Client: The target is an esterase from an unclassified Acinetobacter, possibly just one domain: MSNSIYLIHGYLANSESHWFPWLKKELRKNNKKLIAETLTNADNPEYHIWKKDIGSLLSNVKTGDSIVCHSLGCISTLDFLKNYTGPKLDKLILVAGFNEKLKSFPYLDDFINECQLDLEKTAQYFDKIIVFVSSNDVIVDPILTRNLAKQLSAELIVENNAGHFLESDGYTEFDSLLNFI

The starting design is a 71-residue minibinder: NKEEKRRKLERQLKMLVDHFNELAERFIDIAESGDGDDEADREELRNLAKLMAFILEAIEHVIRKLREVDQ

Structure prediction before any mutation:
């Protein structure tokens, strides 16, 4: 009886983007299940719609489950978790996460401004928090991801030259992630 | 409301285009004042180009959404 891993994708993505299909196959090899759903209008995300989608998806989490988030999916999931009162979970893994506006991409400012976080409370619900940062991310300034990891007391993993962990950055596989799942 | 949705998308499009133009100005500044052999300048130009390409993809999606509203 293996616990499930939930995946929350980011802007312009879906449940089959980037390294997500590879992760699903790798987890299946180890008798683990990846649960991922495409969020509504990922090409023009709206906070209240994503809040509802994420809430529906994560309403089924059980003790020992883990959550993996990418980019905008990170802050959206942290927003959901601020009021979380469910069972204790295993790992929260944030890939290229942030919790403030992106100077590189102000299009998302309204969405980001609506997110409200309680990082101390959130940390209490996970056995371990891992944050992946790329050394050369031009979309999410690496300092923002490092700051988020510090606020969460997370283990920080630096991936050299990973870009924004996109397929176009060469991330159709993400081997180092398997060390934590 | 259809009219309200269109105005929001138009504001979003303007924000993206303004930001794209800002990056293009930075790109031009480096290209005109830099030493073409400086590896740091080349790296920054590559990073700007990558970000500009990402913003252009976002612009294309907003334009598509605007066409959907107008239908």
């Amino acid at each position: 009886m293996s616990n499930s891993i939930y995946l929350i994708h980011g802007y312009l993505a879906n449940s089959e983007s980037h390294w997500f299909p590879w992760l699903k196959k790798e987890l299946r090899k180890n008798n683990k299940k990846l649960i991922a759903e495409t969020l509504t209008n990922a090409d023009n995300p709206e906070y209240h719609i994503w809040k509802k989608d994420i809430g529906s998806l994560l309403s089924n989490v059980k003790t020992g489950d883990s959550i993996v988030c990418h980019s905008l999916g990170c802050i959206s999931t942290l927003d959901f978790l601020k009021n979380y009162t469910g069972p204790k979970l295993d790992k929260l893994i944030l890939v290229a996460g942030f919790n403030e506006k992106l100077k590189s991409f102000p299009y998302l400012d309204d969405f980001i401004n609506e997110c409200q976080l309680d990082l101390e409370k959130t940390a209490q619900y996970f056995d371990k928090i891992i944050v992946f940062v790329s050394s050369n991310d031009v979309i999410v300034d690496p300092i923002l991801t490092r700051n988020l990891a510090k606020q969460l007391s997370a283990e920080l993993i630096v991936e050299n030259n990973a870009g924004h962990f996109l397929e176009s950055d060469g991330y159709t596989e993400f081997d180092s992630l398997l060390n934590f799942i | 409301n259809k009219e309200e949705k269109r105005r929001k998308l138009e504001r979003q499009l303007k924000m993206l285009v303004d930001h794209f133009n800002e990056l293009a100005e930075r790109f031009i500044d480096i290209a005109e004042s830099g030493d073409g052999d400086d590896e740091a300048d080349r790296e920054e130009l590559r990073n700007l180009a990558k970000l500009m390409a990402f913003i252009l993809e976002a612009i294309e999606h907003v334009i598509r959404k605007l066409r959907e509203v107008d239908q």

How does it sit?

Consultant: Two helices lie across a site made mostly of target loops. Helix 1 covers the target's Ser104 to Tyr107. Helix 2 runs from target Val138, past Phe105, Tyr11 and Leu12, to Asp43. Every structure here, and every gain, loss or tie, is a computational estimate rather than a measurement.

Client: The binder's Gln12, in helix 1, rests on target Tyr107, and its Leu51, in helix 2, on target Ser104. Is binding diminished in the Q12I/L51F candidate?

Consultant: Yes, predicted binding is greatly diminished. No reliable pose emerges, so there are no contacts to interpret and neither change can be singled out. The starting design remains the baseline.

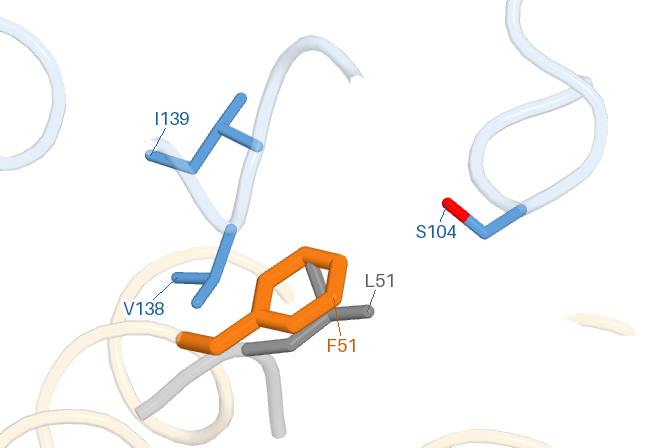
L51F beside target Ser104, Val138 and Ile139, with the old side chain gray, the new one orange and target residues blue. Dashes in these pictures mark polar contacts in a single prediction; a bond that most other predictions lack is treated as absent in the text.

Client: Asn47 in binder helix 2 lies against target Val138. Suppose someone swaps in N47D. Would that be an upgrade?

Consultant: Yes, a predicted upgrade, and the new baseline. Asp47 still lies against that valine. Nearly the same shape now carries a negative charge, so electrostatics may be responsible, though its contacts don't explain the gain.

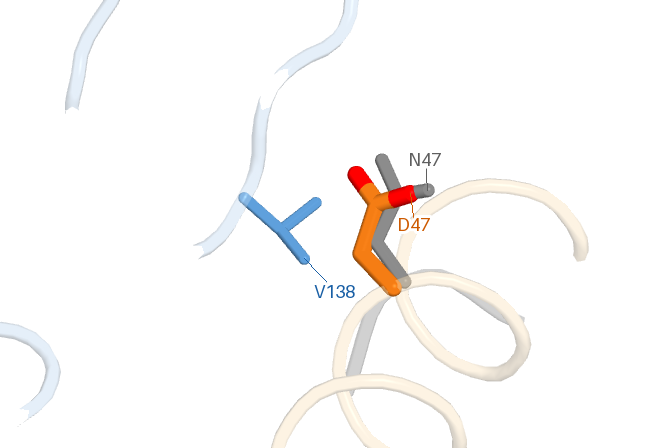
N47D beside target Val138.

Client: Glu57 in helix 2 touches target Leu12. Does the E57I candidate bind less or more avidly than the baseline?

Consultant: Far less avidly, by prediction. Ile57 only grazes that leucine, which binder Phe54 now contacts. The baseline's hydrogen bonds from binder His61 to target Asp43 and binder Lys65 to target Asn41 disappear. Perhaps a side chain branched near the backbone fits poorly where flexible glutamate lay.

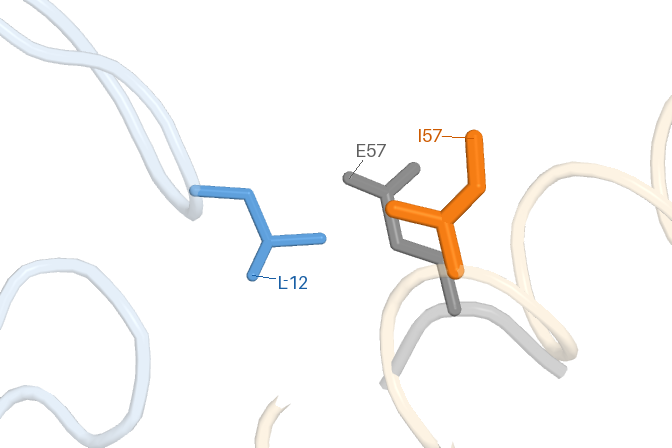
E57I beside target Leu12.

Client: Further along helix 2, His61 touches target Leu12 and Asp43, hydrogen-bonding to the latter. Lys65 has its bond to target Asn41 and a salt bridge to Asp43. Does H61A/K65R diminish binding?

Consultant: No, predicted binding is enhanced, and both changes join N47D in the baseline. Ala61 hardly reaches either old partner. Arg65 keeps the bond and bridge and also packs against target Asn41, while binder His19 leaves target Pro106. Arginine's broad charged tip may suit this polar loop, with alanine making room, but the credit belongs to the pair.

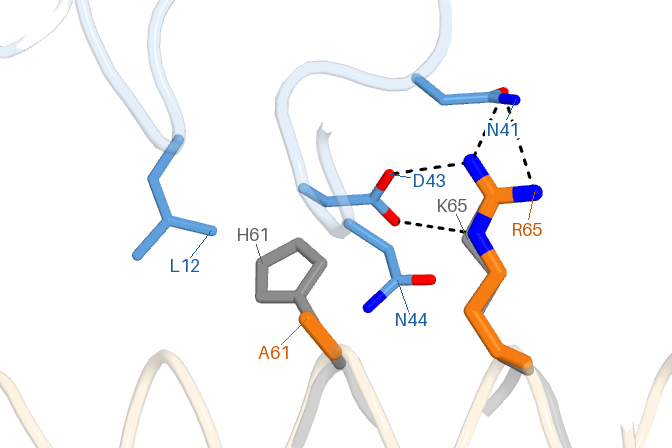
H61A/K65R beside target Leu12, Asn41, Asp43 and Asn44.

Client: Binder Leu51 still sits on target Ser104. Would L51H be an upgrade?

Consultant: No, more of a wash in the predictions, so leucine stays. His51 keeps the contact and adds a hydrogen bond to that serine's backbone. The cost of taking a polar ring out of water may offset the bond.

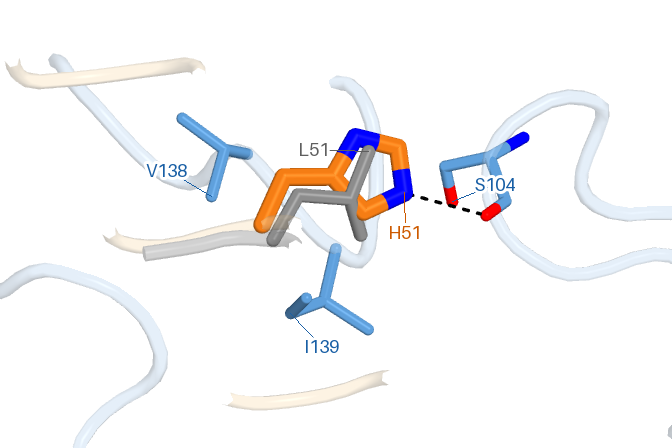
L51H beside target Ser104, Val138 and Ile139.

Client: Phe54 in helix 2 nestles against target Tyr11, Phe105 and Ile139, while Ala61 skims target Leu12 and Asp43. Does F54M/A61I bind less or more avidly?

Consultant: Much less avidly, as modelled. Met54 trades target Tyr11 for Leu12, and Ile61 presses on target Asp43. Binder Gln12 gains a bond to that aspartate's backbone, but binder Met15, Leu16 and Leu51 lose their respective contacts with target Pro106, Phe105 and Ser104. Either the missing aromatic ring or the added bulk could be unseating the helices.

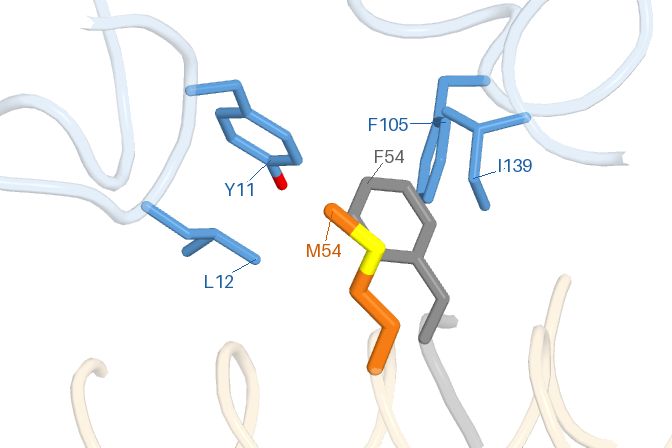
F54M beside target Tyr11, Leu12, Phe105 and Ile139.

Client: Leu16 in helix 1 contacts target Phe105 and Tyr107. Is binding diminished with L16M?

Consultant: No, it is computed to be about the same, and the baseline stands. Met16 keeps only target Tyr107, which gains hydrogen bonds from binder His19 and the Met15 backbone. Meanwhile binder Lys8 loses its salt bridge to target Glu46, and binder Gln12 loses its bond to target Asn44 and its contact with Tyr107. The exchanges seem to balance.

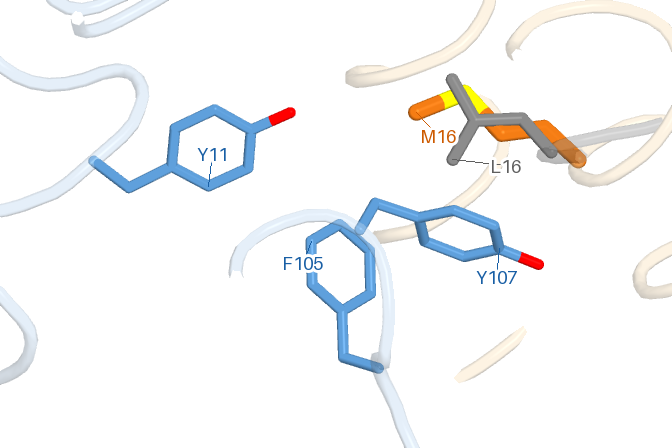
L16M beside target Tyr11, Phe105 and Tyr107.

Client: Suppose that change at Leu16 comes with one at Leu48, a helix 2 residue with no lasting target contact. Is L16M/L48I an upgrade?

Consultant: No, a predicted tie, and it isn't kept. Helix 1 rearranges as with L16M alone. Ile48 also stays clear of the target, which probably explains why it adds nothing.

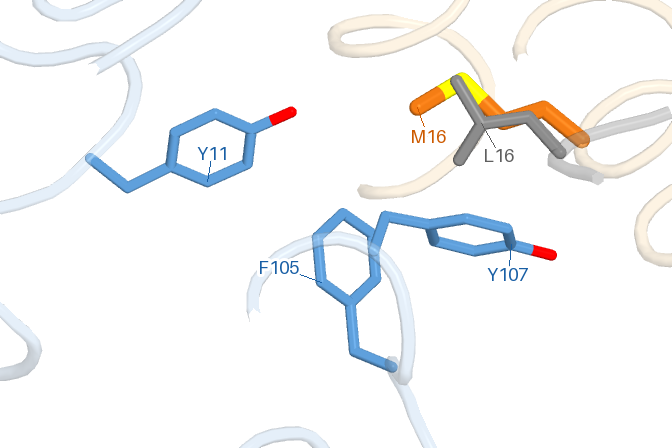
L16M, from L16M/L48I, beside target Tyr11, Phe105 and Tyr107.

Client: Next to Leu16, binder Met15 lies on target Pro106 and Tyr107. Does M15D/L16M bind less or more avidly than the baseline?

Consultant: About equally avidly, by prediction, so the baseline holds. Asp15 gives up that packing, but its backbone bonds to target Tyr107 amid the same helix 1 rearrangement. A backbone bond needs no particular side chain, which may be why aspartate is tolerated alongside Met16.

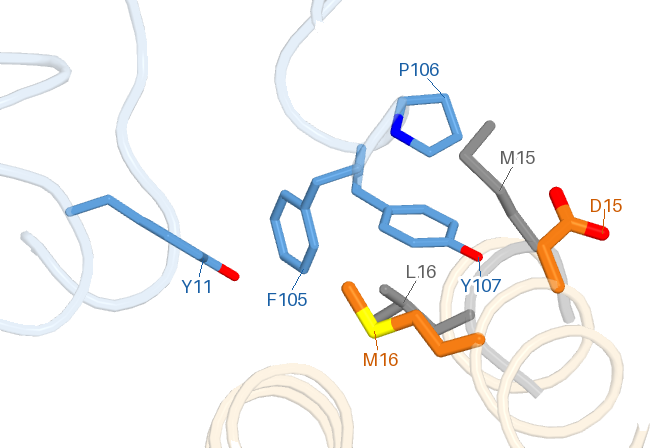
M15D/L16M beside target Tyr11, Phe105, Pro106 and Tyr107.

Client: Lys50 in helix 2 just brushes target Val138 and Asp169, and Leu16 has its two aromatic partners. Does L16V/K50R diminish binding?

Consultant: Yes, sharply in the predictions. Val16 retains target Tyr107 but loses Phe105, and Arg50 remains marginal. Binder Ala58 also loses target Phe105, while binder Leu51 moves onto it and binder Phe54 reaches target Leu12 and Leu166. Short, branched valine may support this pose poorly, though the pair doesn't isolate its effect.

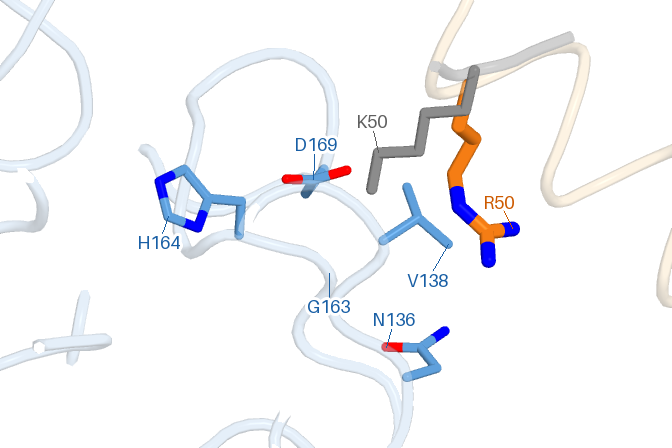
K50R, from L16V/K50R, beside target Asn136, Val138 and Asp169.

Client: In the baseline, binder Gln12 bonds to target Asn44 and rests on Tyr107. Would Q12I alone be an upgrade?

Consultant: No, a large predicted downgrade. Ile12 keeps the tyrosine, but its side chain cannot hydrogen-bond. Binder Leu16 and Ala58 leave target Phe105, and helix 2 shifts as in L16V/K50R. Since L16M loses the same bond harmlessly, I suspect isoleucine's shape and the altered seating matter more.

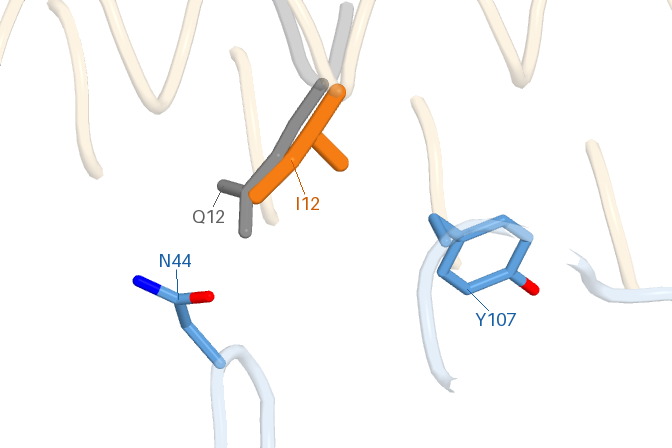
Q12I beside target Asn44 and Tyr107.

Client: Take binder Lys50 by itself, with its faint touch on target Val138 and Asp169. Does K50R bind less or more avidly?

Consultant: Equally avidly, near enough, as computed, and lysine stays. Arg50 bonds to the backbone of target Asn136 and lies against Val138, perhaps too near solvent to gain much. That points toward valine as the trouble in L16V/K50R.

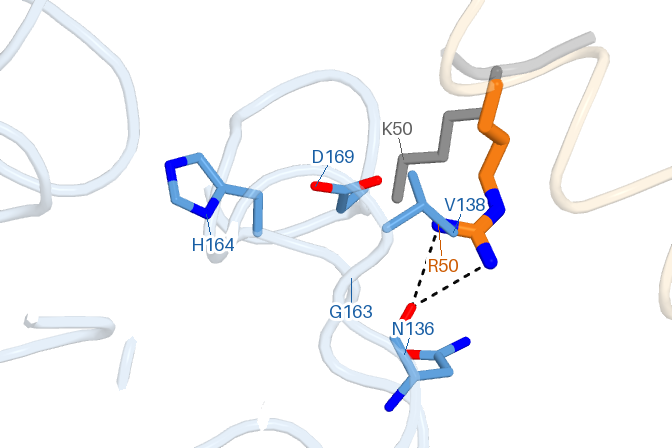
K50R beside target Asn136, Val138 and Asp169.

Client: In helix 2, Ile55 touches target Phe105, while Glu68 makes no persistent contact. Is binding diminished with I55L/E68A?

Consultant: Yes, predicted binding falls steeply. Leu55 still touches target Phe105 and Ala68 stays off the target, but binder Leu16 and Ala58 lose that ring as helix 2 makes the same shift. Binder Gln12 also loses its bond to target Asn44. Altered shape at position 55 is a plausible cause, although E68A cannot be excluded.

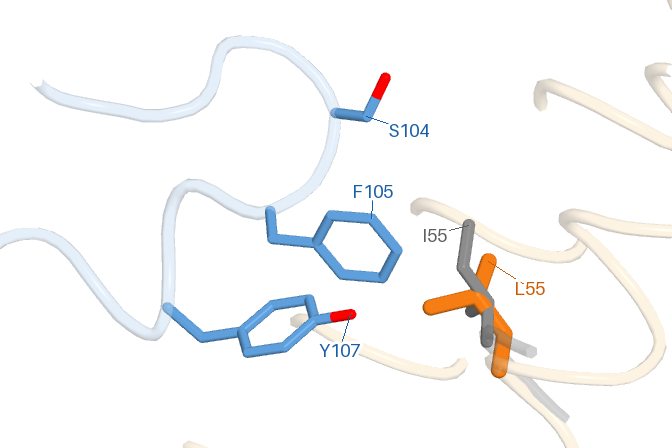
I55L beside target Ser104, Phe105 and Tyr107.

Client: Suppose binder Leu16, on target Phe105 and Tyr107, and the peripheral Lys50 change together as L16M/K50R. Is that an upgrade?

Consultant: No, the predictions call it even, so neither is adopted. Helix 1 shows the usual Met16 contacts, and Arg50 only skims target Asn136, Val138 and Asp169. Against L16V/K50R, this suggests position 16 accepts a long, flexible side chain much better than valine.

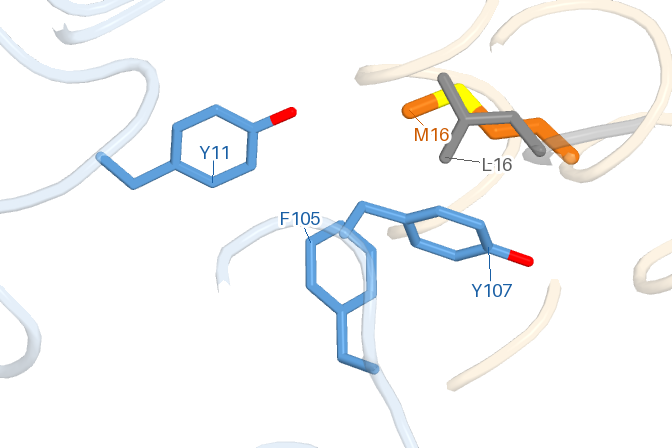
L16M, from L16M/K50R, beside target Tyr11, Phe105 and Tyr107.

Client: Back at binder Leu51, on target Ser104, does L51I bind less or more avidly?

Consultant: Far less avidly, the predictions say. Ile51 leaves the serine for target Val138. Binder Leu16 and Ala58 lose target Phe105, and binder Gln12 loses target Tyr107. Leucine and histidine both branch farther from the backbone and both reach the serine, so shape seems to outweigh greasiness here.

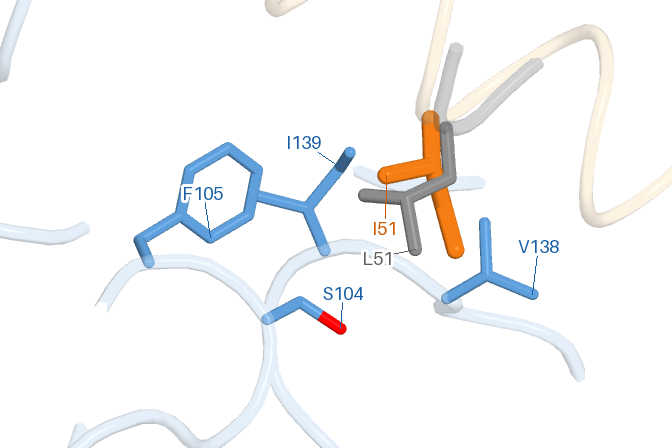
L51I beside target Ser104, Phe105, Val138 and Ile139.

Client: With binder Leu16 on target Phe105 and Tyr107, and binder Glu57 on target Leu12, does L16F/E57F diminish binding?

Consultant: Yes, it is plainly diminished in the modelling. Phe16 keeps only the tyrosine, Phe57 scarcely meets the leucine, and binder Lys8 and Gln12 lose their partners. Helix 1 looks much as it does with the tolerated L16M, so I suspect position 57, although either ring could contribute.

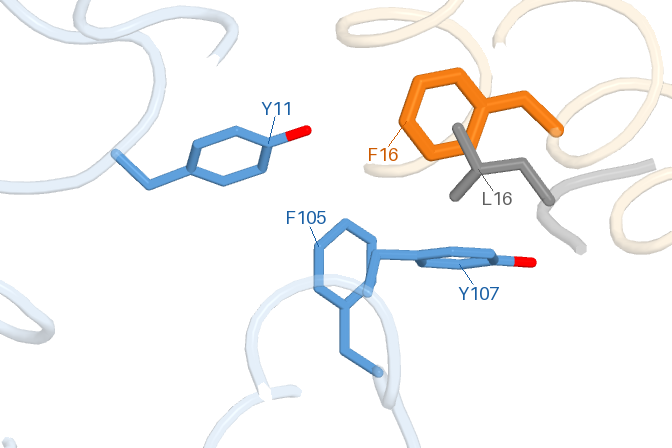
L16F beside target Tyr11, Phe105 and Tyr107.

Client: Binder Ala61 is only lightly in touch with target Leu12 and Asp43. Would trimming it with A61G be an upgrade?

Consultant: No, a predicted downgrade. Gly61 brushes only the aspartate, binder Ala58 leaves target Phe105, and binder Phe54 reaches target Leu12 and Leu166. Alanine's methyl may help position the helix, and glycine generally makes helices less stable.

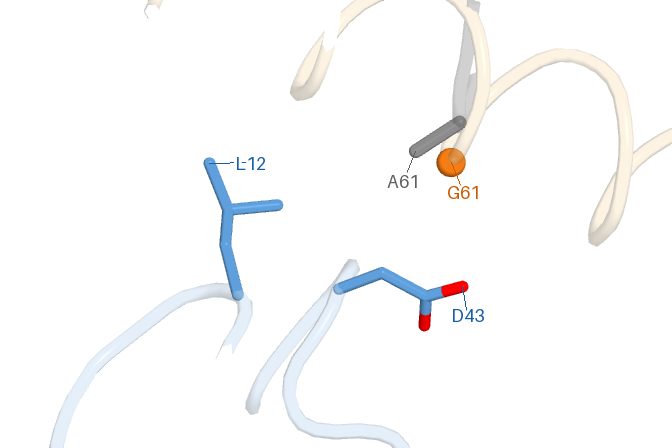
A61G beside target Leu12 and Asp43.

Client: Which design comes out best overall?

Consultant: The one carrying N47D/H61A/K65R, predicted to bind far better than the start, with a confidently modelled interface: NKEEKRRKLERQLKMLVDHFNELAERFIDIAESGDGDDEADREELRDLAKLMAFILEAIEAVIRRLREVDQ

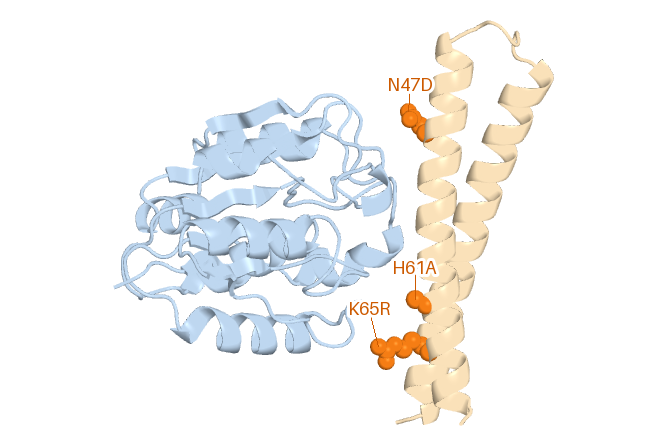
The whole final complex, with the target pale blue, the binder pale orange and side chains that differ from the start as orange spheres.

Client: What does this target want from a binder?

Consultant: The predictions favor close hydrophobic packing around target Phe105, supplied by binder Leu16, Phe54, Ile55 and Ala58, with Phe54 also meeting target Tyr11 and Ile139. Every candidate that loses the Ala58 contact fares worse. At the edges, they favor binder Asp47 by target Val138, and small Ala61 together with positively charged Arg65 by target Asn41 and Asp43.

On the binder, keep Gln12 and Glu57, both long and polar. Position 16 accepts leucine or methionine, position 51 leucine or histidine, and position 50 lysine or arginine. Avoid isoleucine at 12, 51 and 57, and glycine at 61. Treat Val16, Phe16, Phe51, Met54, Leu55, Phe57, Ile61 and Ala68 warily, since they appear only in losing pairs. Extra grease or another hydrogen bond does not ensure a predicted gain, and keeping both helices seated seems to matter more.